# A Nanobody for a Patch of Grease and Charge

How does a small binder hold a surface that is oily in one spot and charged in the next? The target is a copper-binding protein from Weissella, and the sequence shown may be one domain of it.

Target sequence: MANFKVTMQLDDLSCPSCMIKIQKALTGQPGLSKLNVLFNASKIKLVLDDTANNIENIQNILNHLGYPVQKVTVKE

The patch in question runs along a helix with Pro16, Ser17, Met19, Ile20, Gln23 and Lys24. Beside it lie strand residues Asn36, Val37, Leu38 and Lys45, and loop residues Cys15, Phe39 and Asn40. Met19, Ile20, Val37, Leu38 and Phe39 want to be covered by other greasy groups. Ser17, Gln23 and the two lysines lose water when covered, so they need polar or charged partners in return.

The binder is a nanobody, numbered sequentially along the chain shown. Three loops, CDR1 to CDR3, do most of its reaching.

Starting sequence: QVQLQESGGGLVQAGGSLRLSCVASGRSVSNDMMVWFRQAPGKERKFVAAIHEDVTVYAESVKGRFTISRDNAKNTVHLQMNSLKPEDTAVYYCHSENLRTGVEYWGKGTQVTVSS

Co-folded model of the target and the binder:
């Protein structure tokens, strides 16, 4: 069991529609909470319950949307 | 052809509230992404808030203080601005984008001035 604070660095987000697409896609995922899409920093912050989801799944979702993750930082 | 007209700007004391409106004409924008941007003098235009269907997103600097909403029957988008700060001083622009075609329209802007 653990709730992890996750920050994902993306390539530059250049449009508000990118934020809307990311928000829609991740809001439906189990085990994610406190989702925050940071437009100016091009980052996504969330809290992960690693018994319900995992970093790889989140990255796959973002990659399929066209927003590849460049760096992931995880803290307890 | 879409025309966007903002209203509701003005001078307000810090801590106060304003409600901006953006009325679209020419066609319905109910399926468009509607966006508020702002531009302070000498600065780049910055994203404030967007709405598409039921999904809203906000810049970090305004989250919790500003609320974007729309009234499709009146072809209008609103920005409720509470707890205003001098840093919110800017010209606020309404923007529409059809996400399928990429066609965009911009309003002429409305000035918001927040005094301390």
């Amino acid at each position: 069991m653990a709730n992890f604070k996750v920050t994902m660095q993306l390539d530059d987000l250049s449009c508000p529609s990118c934020m809307i697409k990311i928000q829609k896609a991740l809001t439906g995922q189990p085990g994610l909470s406190k989702l925050n899409v940071l437009f100016n920093a091009s980052k996504i912050k969330l809290v992960l319950d690693d018994t319900a989801n995992n970093i790889e799944n989140i990255q796959n979702i973002l990659n399929h949307l066209g927003y590849p993750v460049q760096k992931v930082t995880v803290k307890e | 052809q879409v025309q966007l007209q903002e209203s509701g700007g003005g001078l307000v004391q810090a801590g106060g509230s304003l409600r901006l409106s953006c009325v679209a004409s020419g066609r319905s924008v109910s399926n468009d992404m509607m966006v508020w941007f702002r531009q302070a003098p000498g600065k780049e235009r910055k994203f404030v808030a967007a709405i598409h269907e039921d999904v809203t997103v906000y810049a970090e600097s305004v989250k919790g203080r500003f609320t974007i909403s729309r009234d499709n029957a009146k072809n209008t988008v609103h920005l409720q601005m509470n707890s205003l700060k001098p840093e919110d001083t800017a010209v606020y622009y309404c923007h529409s984008e059809n996400l399928r075609t990429g066609v965009e329209y911009w309003g002429k802007g409305t000035q918001v001035t927040v005094s301390s």

Every structure here is a computer model, and every verdict on binding is drawn from such models, not from an experiment. The start has no docked arrangement that the modelling trusts, so its contacts can't be read. In each round, mutations are made to the parent sequence, meaning the best design so far.

## 1. Asp32Tyr + Val57Trp

Does Asp32Tyr + Val57Trp, one mutation in CDR1 and one in CDR2, leave binding unchanged?

Result: No, predicted binding goes up, and the double mutant becomes the parent sequence. Trp57 now covers target Met19, Ile20 and Gln23 and hydrogen-bonds to Gln23. Tyr32 has no lasting contact with the target. A broad aromatic ring that also carries an N-H plausibly suits a spot that is part grease, part amide, though this round doesn't separate the two mutations.

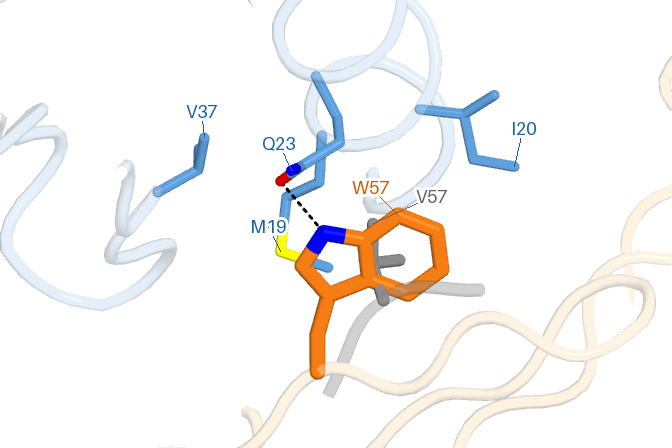
Close-up of Val57Trp, with the old side chain in gray, the new one in orange and target residues Met19, Ile20, Gln23 and Val37 in blue. These views use one predicted model apiece and draw its polar contacts as dashes; the text goes by what most predictions agree on, which may be fewer bonds.

## 2. Val55Leu

Does binding survive Val55Leu, a CDR2 mutation, intact?

Result: Yes, and it is predicted to improve, so Leu55 joins the parent sequence. Val55 has no steady contact; Leu55 just grazes target Gln23. The likely reason is reach, since leucine is one carbon longer, but so light a touch explains only part of the gain.

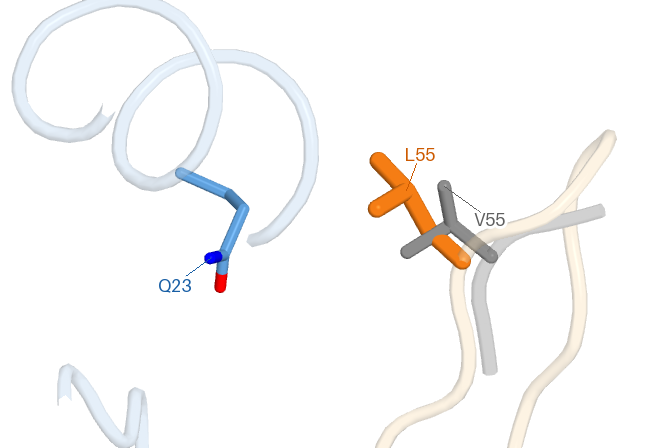
Close-up of Val55Leu beside target Gln23.

## 3. His52Asp + Leu55Val + Trp57Val + Glu104His

Would His52Asp + Leu55Val + Trp57Val + Glu104His, three mutations in CDR2 and one in CDR3, tighten or loosen the grip on the target?

Result: Loosen it, by a large predicted margin; the parent sequence stays. In the parent, His52 packs against target Ile20 and Trp57 holds Met19, Ile20 and Gln23. The variant has no trustworthy docked arrangement, so nothing replaces those contacts on paper. Losing the large aromatic ring probably matters, but four mutations together can't be ranked by blame.

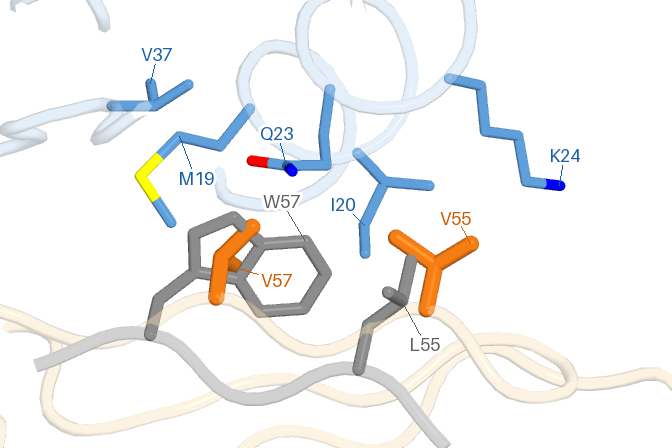
Close-up of Trp57Val and Leu55Val, with target residues Met19, Ile20, Gln23, Lys24 and Val37.

## 4. Val35Leu

Does Val35Leu, in CDR1, cost us anything in binding to the target?

Result: Yes, much of the predicted binding is lost, and the parent sequence stands. Both Val35 and Leu35 pack against target Pro16. Nearby, Met33 lets go of Ser17 while Leu99 picks it up. That near-even trade doesn't account for so large a drop; the extra bulk may be poorly tolerated here, but the contacts don't prove it.

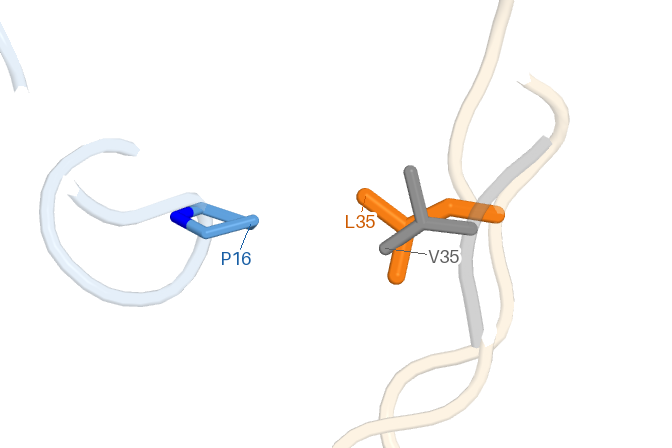
Close-up of Val35Leu beside target Pro16.

## 5. Leu55Thr

Would Leu55Thr, in CDR2, hurt how this binder sticks to the target?

Result: Yes, it's predicted to hurt, and the parent sequence is kept. Leu55's light touch on target Gln23 disappears, and Thr55 makes no steady contact. Threonine is shorter and more polar than leucine, which probably leaves it with less to offer here.

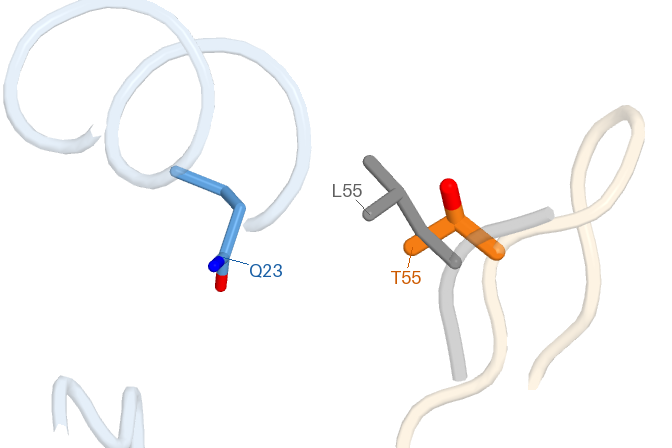
Close-up of Leu55Thr beside target Gln23.

## 6. Leu55Phe + Trp57His + Glu97Asp + Leu99Phe

Does Leu55Phe + Trp57His + Glu97Asp + Leu99Phe, split between CDR2 and CDR3, leave binding unchanged?

Result: No, predicted binding goes down sharply, and the parent sequence remains. There are gains: Phe55 packs against target Lys24, and His57 bonds to the backbone of Val37 while keeping Met19 and Gln23. But His57 gives up Ile20, Leu99's hold on Ile20 becomes Phe99's on Ser17, and Glu97's hydrogen bond to Ser17 fades to a graze with Asp97. Binder Glu60 also loses Leu38. Less grease over Ile20 is a plausible cause, shared among the mutations.

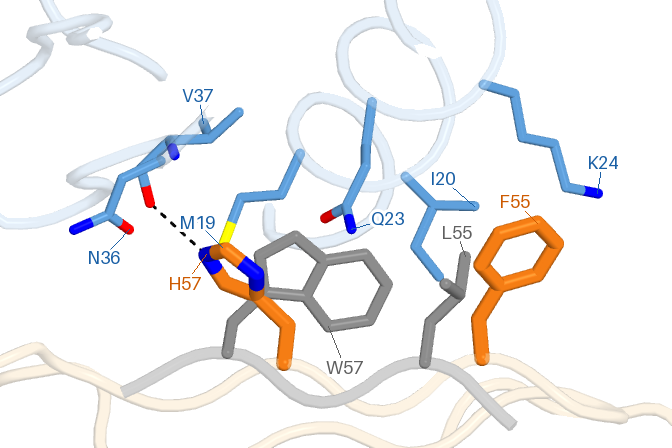
Close-up of Trp57His and Leu55Phe, with target residues Met19, Ile20, Gln23, Lys24, Asn36 and Val37.

## 7. Trp57Tyr + Glu97Leu

Does binding survive Trp57Tyr + Glu97Leu, one mutation in CDR2 and one in CDR3, intact?

Result: No, it weakens greatly in the prediction, and the parent sequence holds its place. Trp57 covers target Met19, Ile20 and Gln23, while Glu97 hydrogen-bonds to Ser17. The variant's docking can't be trusted, so its new contacts are unknown. Leucine can't replace glutamate's side-chain hydrogen bond, and tyrosine is smaller than tryptophan; either could contribute.

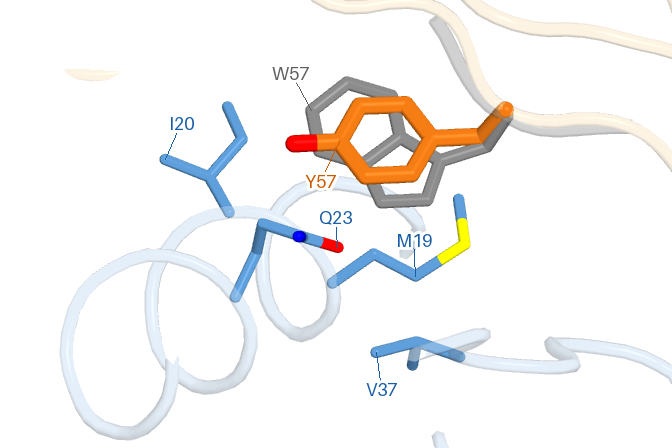
Close-up of Trp57Tyr laid onto the earlier design's pose, with target residues Met19, Ile20, Gln23 and Val37.

## 8. Trp57Val

Would Trp57Val, a single mutation in CDR2, tighten or loosen the grip on the target?

Result: Loosen it, with a large predicted loss, so the parent sequence carries on. Trp57's packing on target Met19, Ile20 and Gln23, and its bond to Gln23, give way to a model with no dependable docking. Here the mutation stands alone, so the loss belongs to it: valine is much smaller and its side chain can't hydrogen-bond.

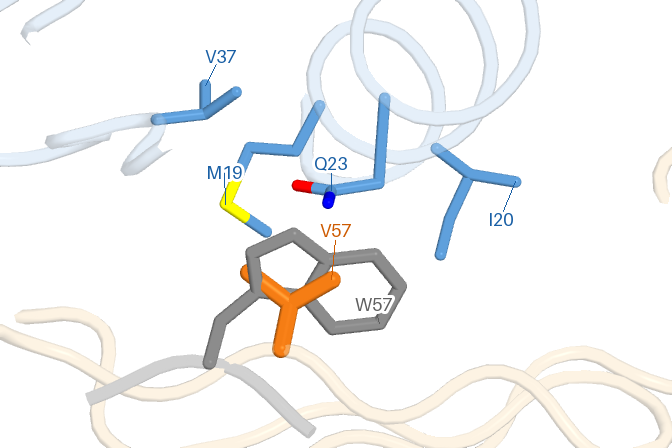
Close-up of Trp57Val, with target residues Met19, Ile20, Gln23 and Val37.

## 9. Ala50Pro + Leu55Trp + Trp57Pro + Leu99Phe

Does Ala50Pro + Leu55Trp + Trp57Pro + Leu99Phe, three mutations in CDR2 and one in CDR3, cost us anything in binding to the target?

Result: Yes, a great deal of predicted binding is lost, and the parent sequence is unchanged. The parent's Trp57 cover, Leu99's packing on target Ile20 and Ala50's faint touch on Met19 have no readable successors, because the docking is uncertain. Two prolines would stiffen CDR2, and a tryptophan at 55 evidently doesn't make up for losing the one at 57.

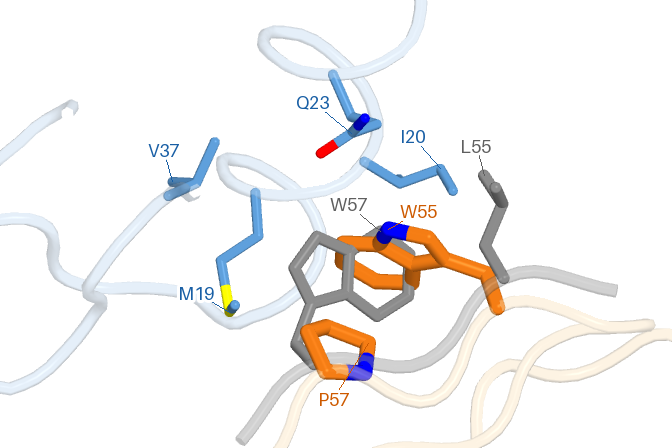
Close-up of Trp57Pro and Leu55Trp, with target residues Met19, Ile20, Gln23 and Val37.

## 10. Met33Val

Would Met33Val, in CDR1, hurt how this binder sticks to the target?

Result: Yes, it's predicted to hurt badly, and the parent sequence stays. Met33 packs against target Pro16, Ser17 and Ile20; Val33 keeps only Ile20. Leu99 gains Ser17, which doesn't make up the difference. Valine's shorter side chain probably covers too little.

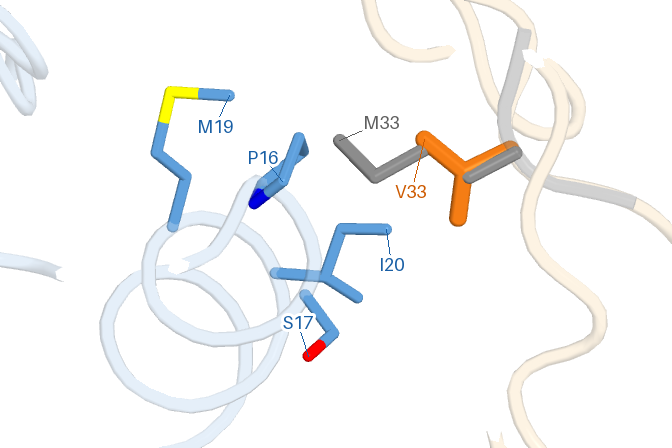
Close-up of Met33Val, with target residues Pro16, Ser17, Met19 and Ile20.

## 11. Ala50Gly

Does Ala50Gly, in CDR2, leave binding unchanged?

Result: No, predicted binding goes up, and Gly50 enters the parent sequence. The mutation itself gives up a faint touch on target Met19. The gains come from its neighbors: Glu53 forms a salt bridge with Lys24, and Leu55 now packs firmly on Gln23. Glycine is smaller and more flexible, which may let the loop settle better.

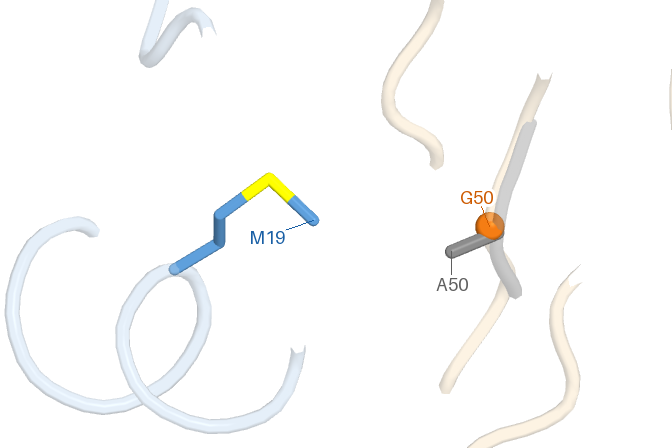
Close-up of Ala50Gly beside target Met19.

## 12. Leu99Arg

Does binding survive Leu99Arg, in CDR3, intact?

Result: No, it weakens in the prediction, and the parent sequence is retained. Both Leu99 and Arg99 pack against target Ile20, so the contact list looks the same. The difference may be chemical: a positive charge is a poorer partner for a greasy side chain.

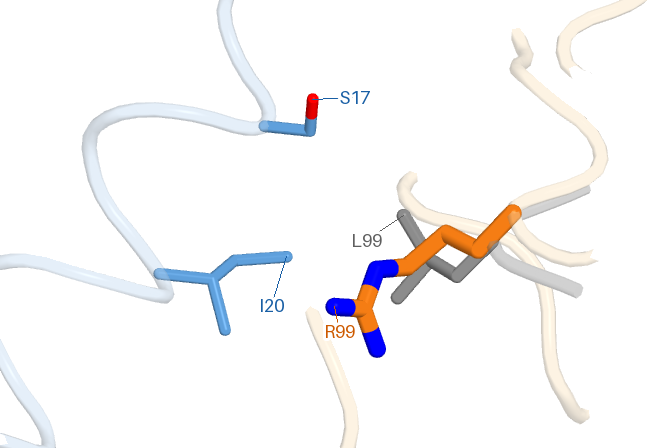
Close-up of Leu99Arg, with target residues Ser17 and Ile20.

## 13. Met33Phe + Glu53Asp + Leu55Gly + Ala59Pro

Would Met33Phe + Glu53Asp + Leu55Gly + Ala59Pro, one mutation in CDR1 and three in CDR2, tighten or loosen the grip on the target?

Result: Loosen it, by a wide predicted margin; the parent sequence stands. Phe33 keeps all of Met33's contacts and adds target Met19. Against that, Asp53 loses the salt bridge with Lys24, Gly55 loses Gln23, Glu60 loses Leu38 and Leu99 loses Ile20. Pro59 grazes Asn40 just as Ala59 does. Aspartate is shorter than glutamate and glycine has no side chain, so both probably fall short.

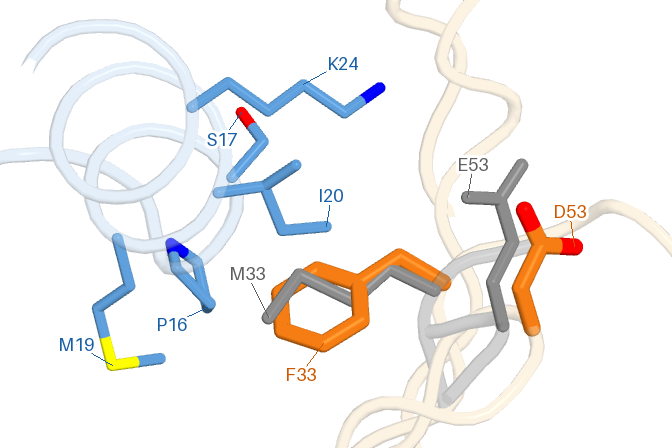
Close-up of Met33Phe and Glu53Asp, with target residues Pro16, Ser17, Met19, Ile20 and Lys24.

## 14. His52Phe + His95Gly + Glu97Asp + Glu104Asp

Does His52Phe + His95Gly + Glu97Asp + Glu104Asp, one mutation in CDR2 and three in CDR3, cost us anything in binding to the target?

Result: No, it gains predicted binding, and all four mutations enter the parent sequence. Phe52 keeps His52's packing on target Ile20. Asp97 bonds to Ser17's side chain and backbone and packs on it, where Glu97 has a single hydrogen bond. Gly95 drops a graze on Pro16, and residue 104 makes no steady contact either way. Elsewhere, Phe37 reaches Phe39, Val103 reaches Pro16, and Glu60 swaps a bond to Asn36 for a salt bridge with Lys45, while Leu99 leaves Ile20. The fuller hold on Ser17 is a likely contributor, but the credit is shared.

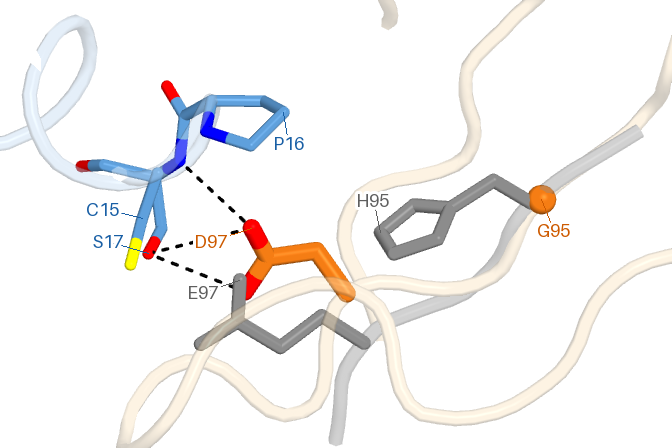
Close-up of Glu97Asp and His95Gly, with target residues Cys15, Pro16 and Ser17.

## 15. Met33Val + Asp97Val

Would Met33Val + Asp97Val, one mutation in CDR1 and one in CDR3, hurt how this binder sticks to the target?

Result: Yes, it's predicted to hurt severely, and the parent sequence remains. Met33's packing on target Pro16, Ser17 and Ile20 and Asp97's bonds to Ser17 are replaced by a docking too uncertain to read. Valine's side chain can't hydrogen-bond, so Ser17 probably goes unpaired.

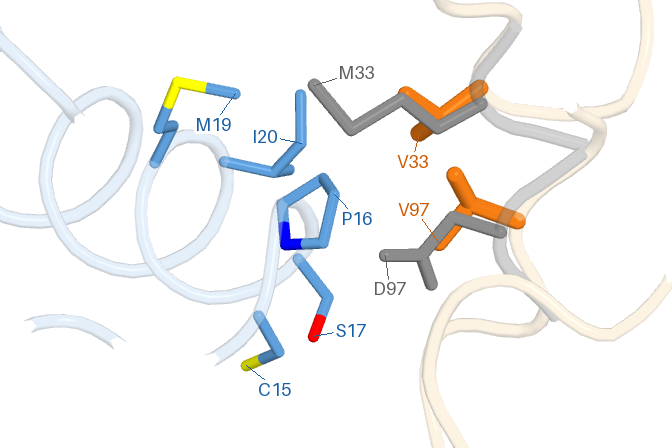
Close-up of Asp97Val and Met33Val, with target residues Cys15, Pro16, Ser17, Met19 and Ile20.

## 16. Phe52Pro + Thr101Leu

Does Phe52Pro + Thr101Leu, one mutation in CDR2 and one in CDR3, leave binding unchanged?

Result: No, predicted binding goes down steeply, and the parent sequence is kept. Pro52 still packs against target Ile20, and residue 101 has no steady contact before or after. The damage shows next door: Glu53 loses its salt bridge with Lys24, and Leu55 loses Gln23 and Lys24. Glu60 regains a bond to Asn36. Proline's rigidity may shift the loop.

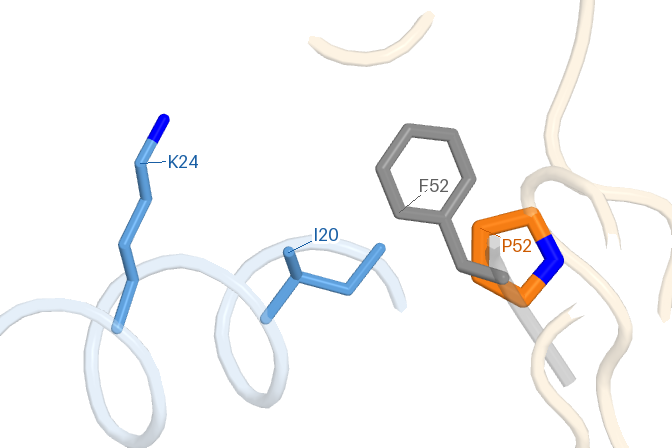
Close-up of Phe52Pro, with target residues Ile20 and Lys24.

## 17. Leu55Val + Asp97Glu

Does binding survive Leu55Val + Asp97Glu, one mutation in CDR2 and one in CDR3, intact?

Result: No, it weakens greatly in the prediction, and the parent sequence holds. Glu97 keeps both hydrogen bonds to target Ser17 and adds packing on Pro16. But Val55 keeps only Gln23 where Leu55 also covers Lys24, Met33 loses Ser17, and Glu53 loses its salt bridge with Lys24. Valine's shorter reach may explain part of this.

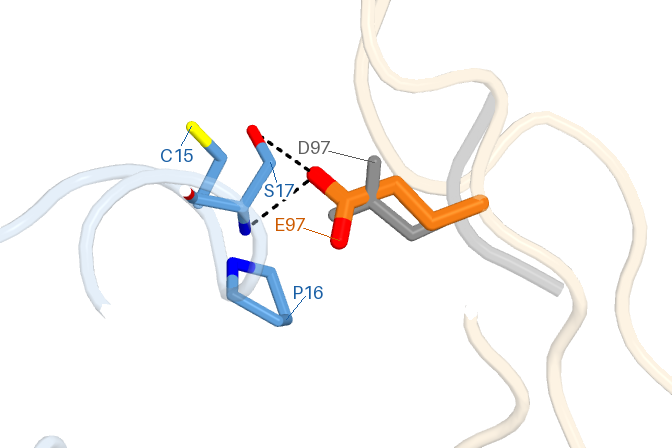
Close-up of Asp97Glu, with target residues Cys15, Pro16 and Ser17.

## 18. Leu55Gln + Gly102Phe

Would Leu55Gln + Gly102Phe, one mutation in CDR2 and one in CDR3, tighten or loosen the grip on the target?

Result: Loosen it, with a large predicted loss, so the parent sequence is unchanged. Gln55 keeps target Gln23 but loses Lys24, and Phe102 only grazes Cys15, as Gly102 does. These small changes don't explain the size of the drop.

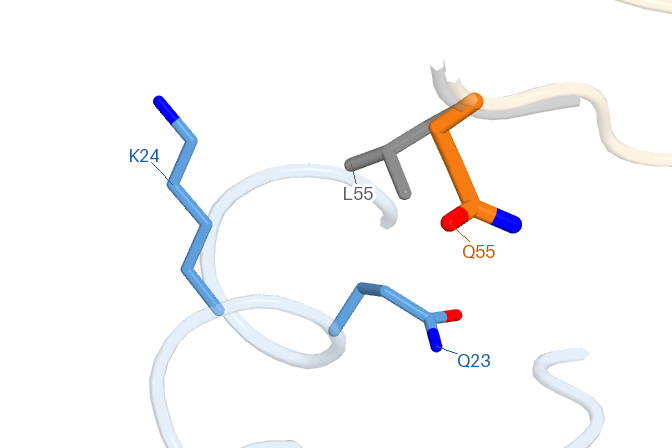
Close-up of Leu55Gln, with target residues Gln23 and Lys24.

## Which design stands at the end?

The parent sequence from round 14 is the overall best, predicted to bind far better than the start, with a docked arrangement the modelling now trusts.

Final sequence: QVQLQESGGGLVQAGGSLRLSCVASGRSVSNYMMVWFRQAPGKERKFVAGIFEDLTWYAESVKGRFTISRDNAKNTVHLQMNSLKPEDTAVYYCGSDNLRTGVDYWGKGTQVTVSS

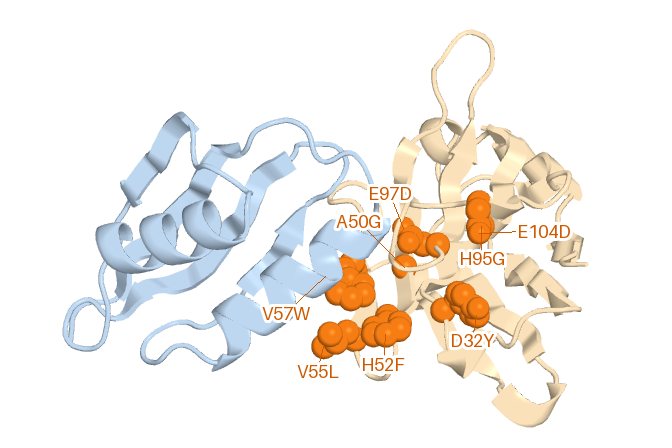
The whole final complex, with the target in pale blue, the binder in pale orange, and the side chains that differ from the start as orange spheres.

## What does this target want from a binder?

The predictions favor a greasy center with polar anchors around it. At 57, they favor tryptophan over Met19, Ile20 and Gln23: valine alone fails badly, and tyrosine, histidine and proline appear only in losing combinations. At 33, methionine suits Pro16, Ser17 and Ile20. Valine alone is much worse, while phenylalanine keeps the contacts but is tested only in a losing group. At 35, valine against Pro16 is better left alone.

Position 55 favors leucine, which reaches Gln23 and Lys24. It beats valine and threonine in single swaps, and nothing else tried there is in a winning design. Glycine at 50 helps on its own, perhaps by freeing the loop. Phenylalanine at 52 covers Ile20, though its benefit is never isolated. At 99, leucine is predicted to be better than arginine.

For charge, Glu53 pairs with Lys24 and Glu60 with Lys45. At 97, an acidic side chain suits Ser17. Aspartate is in the best design but also in a losing group, so its edge over glutamate stays uncertain.

What to avoid, on these predictions, is shrinking the side chains at 33 and 57, placing a positive charge at 99, or giving up the acid at 97. Proline in CDR2 appears only in losing groups, so it is a risk, not a proven fault.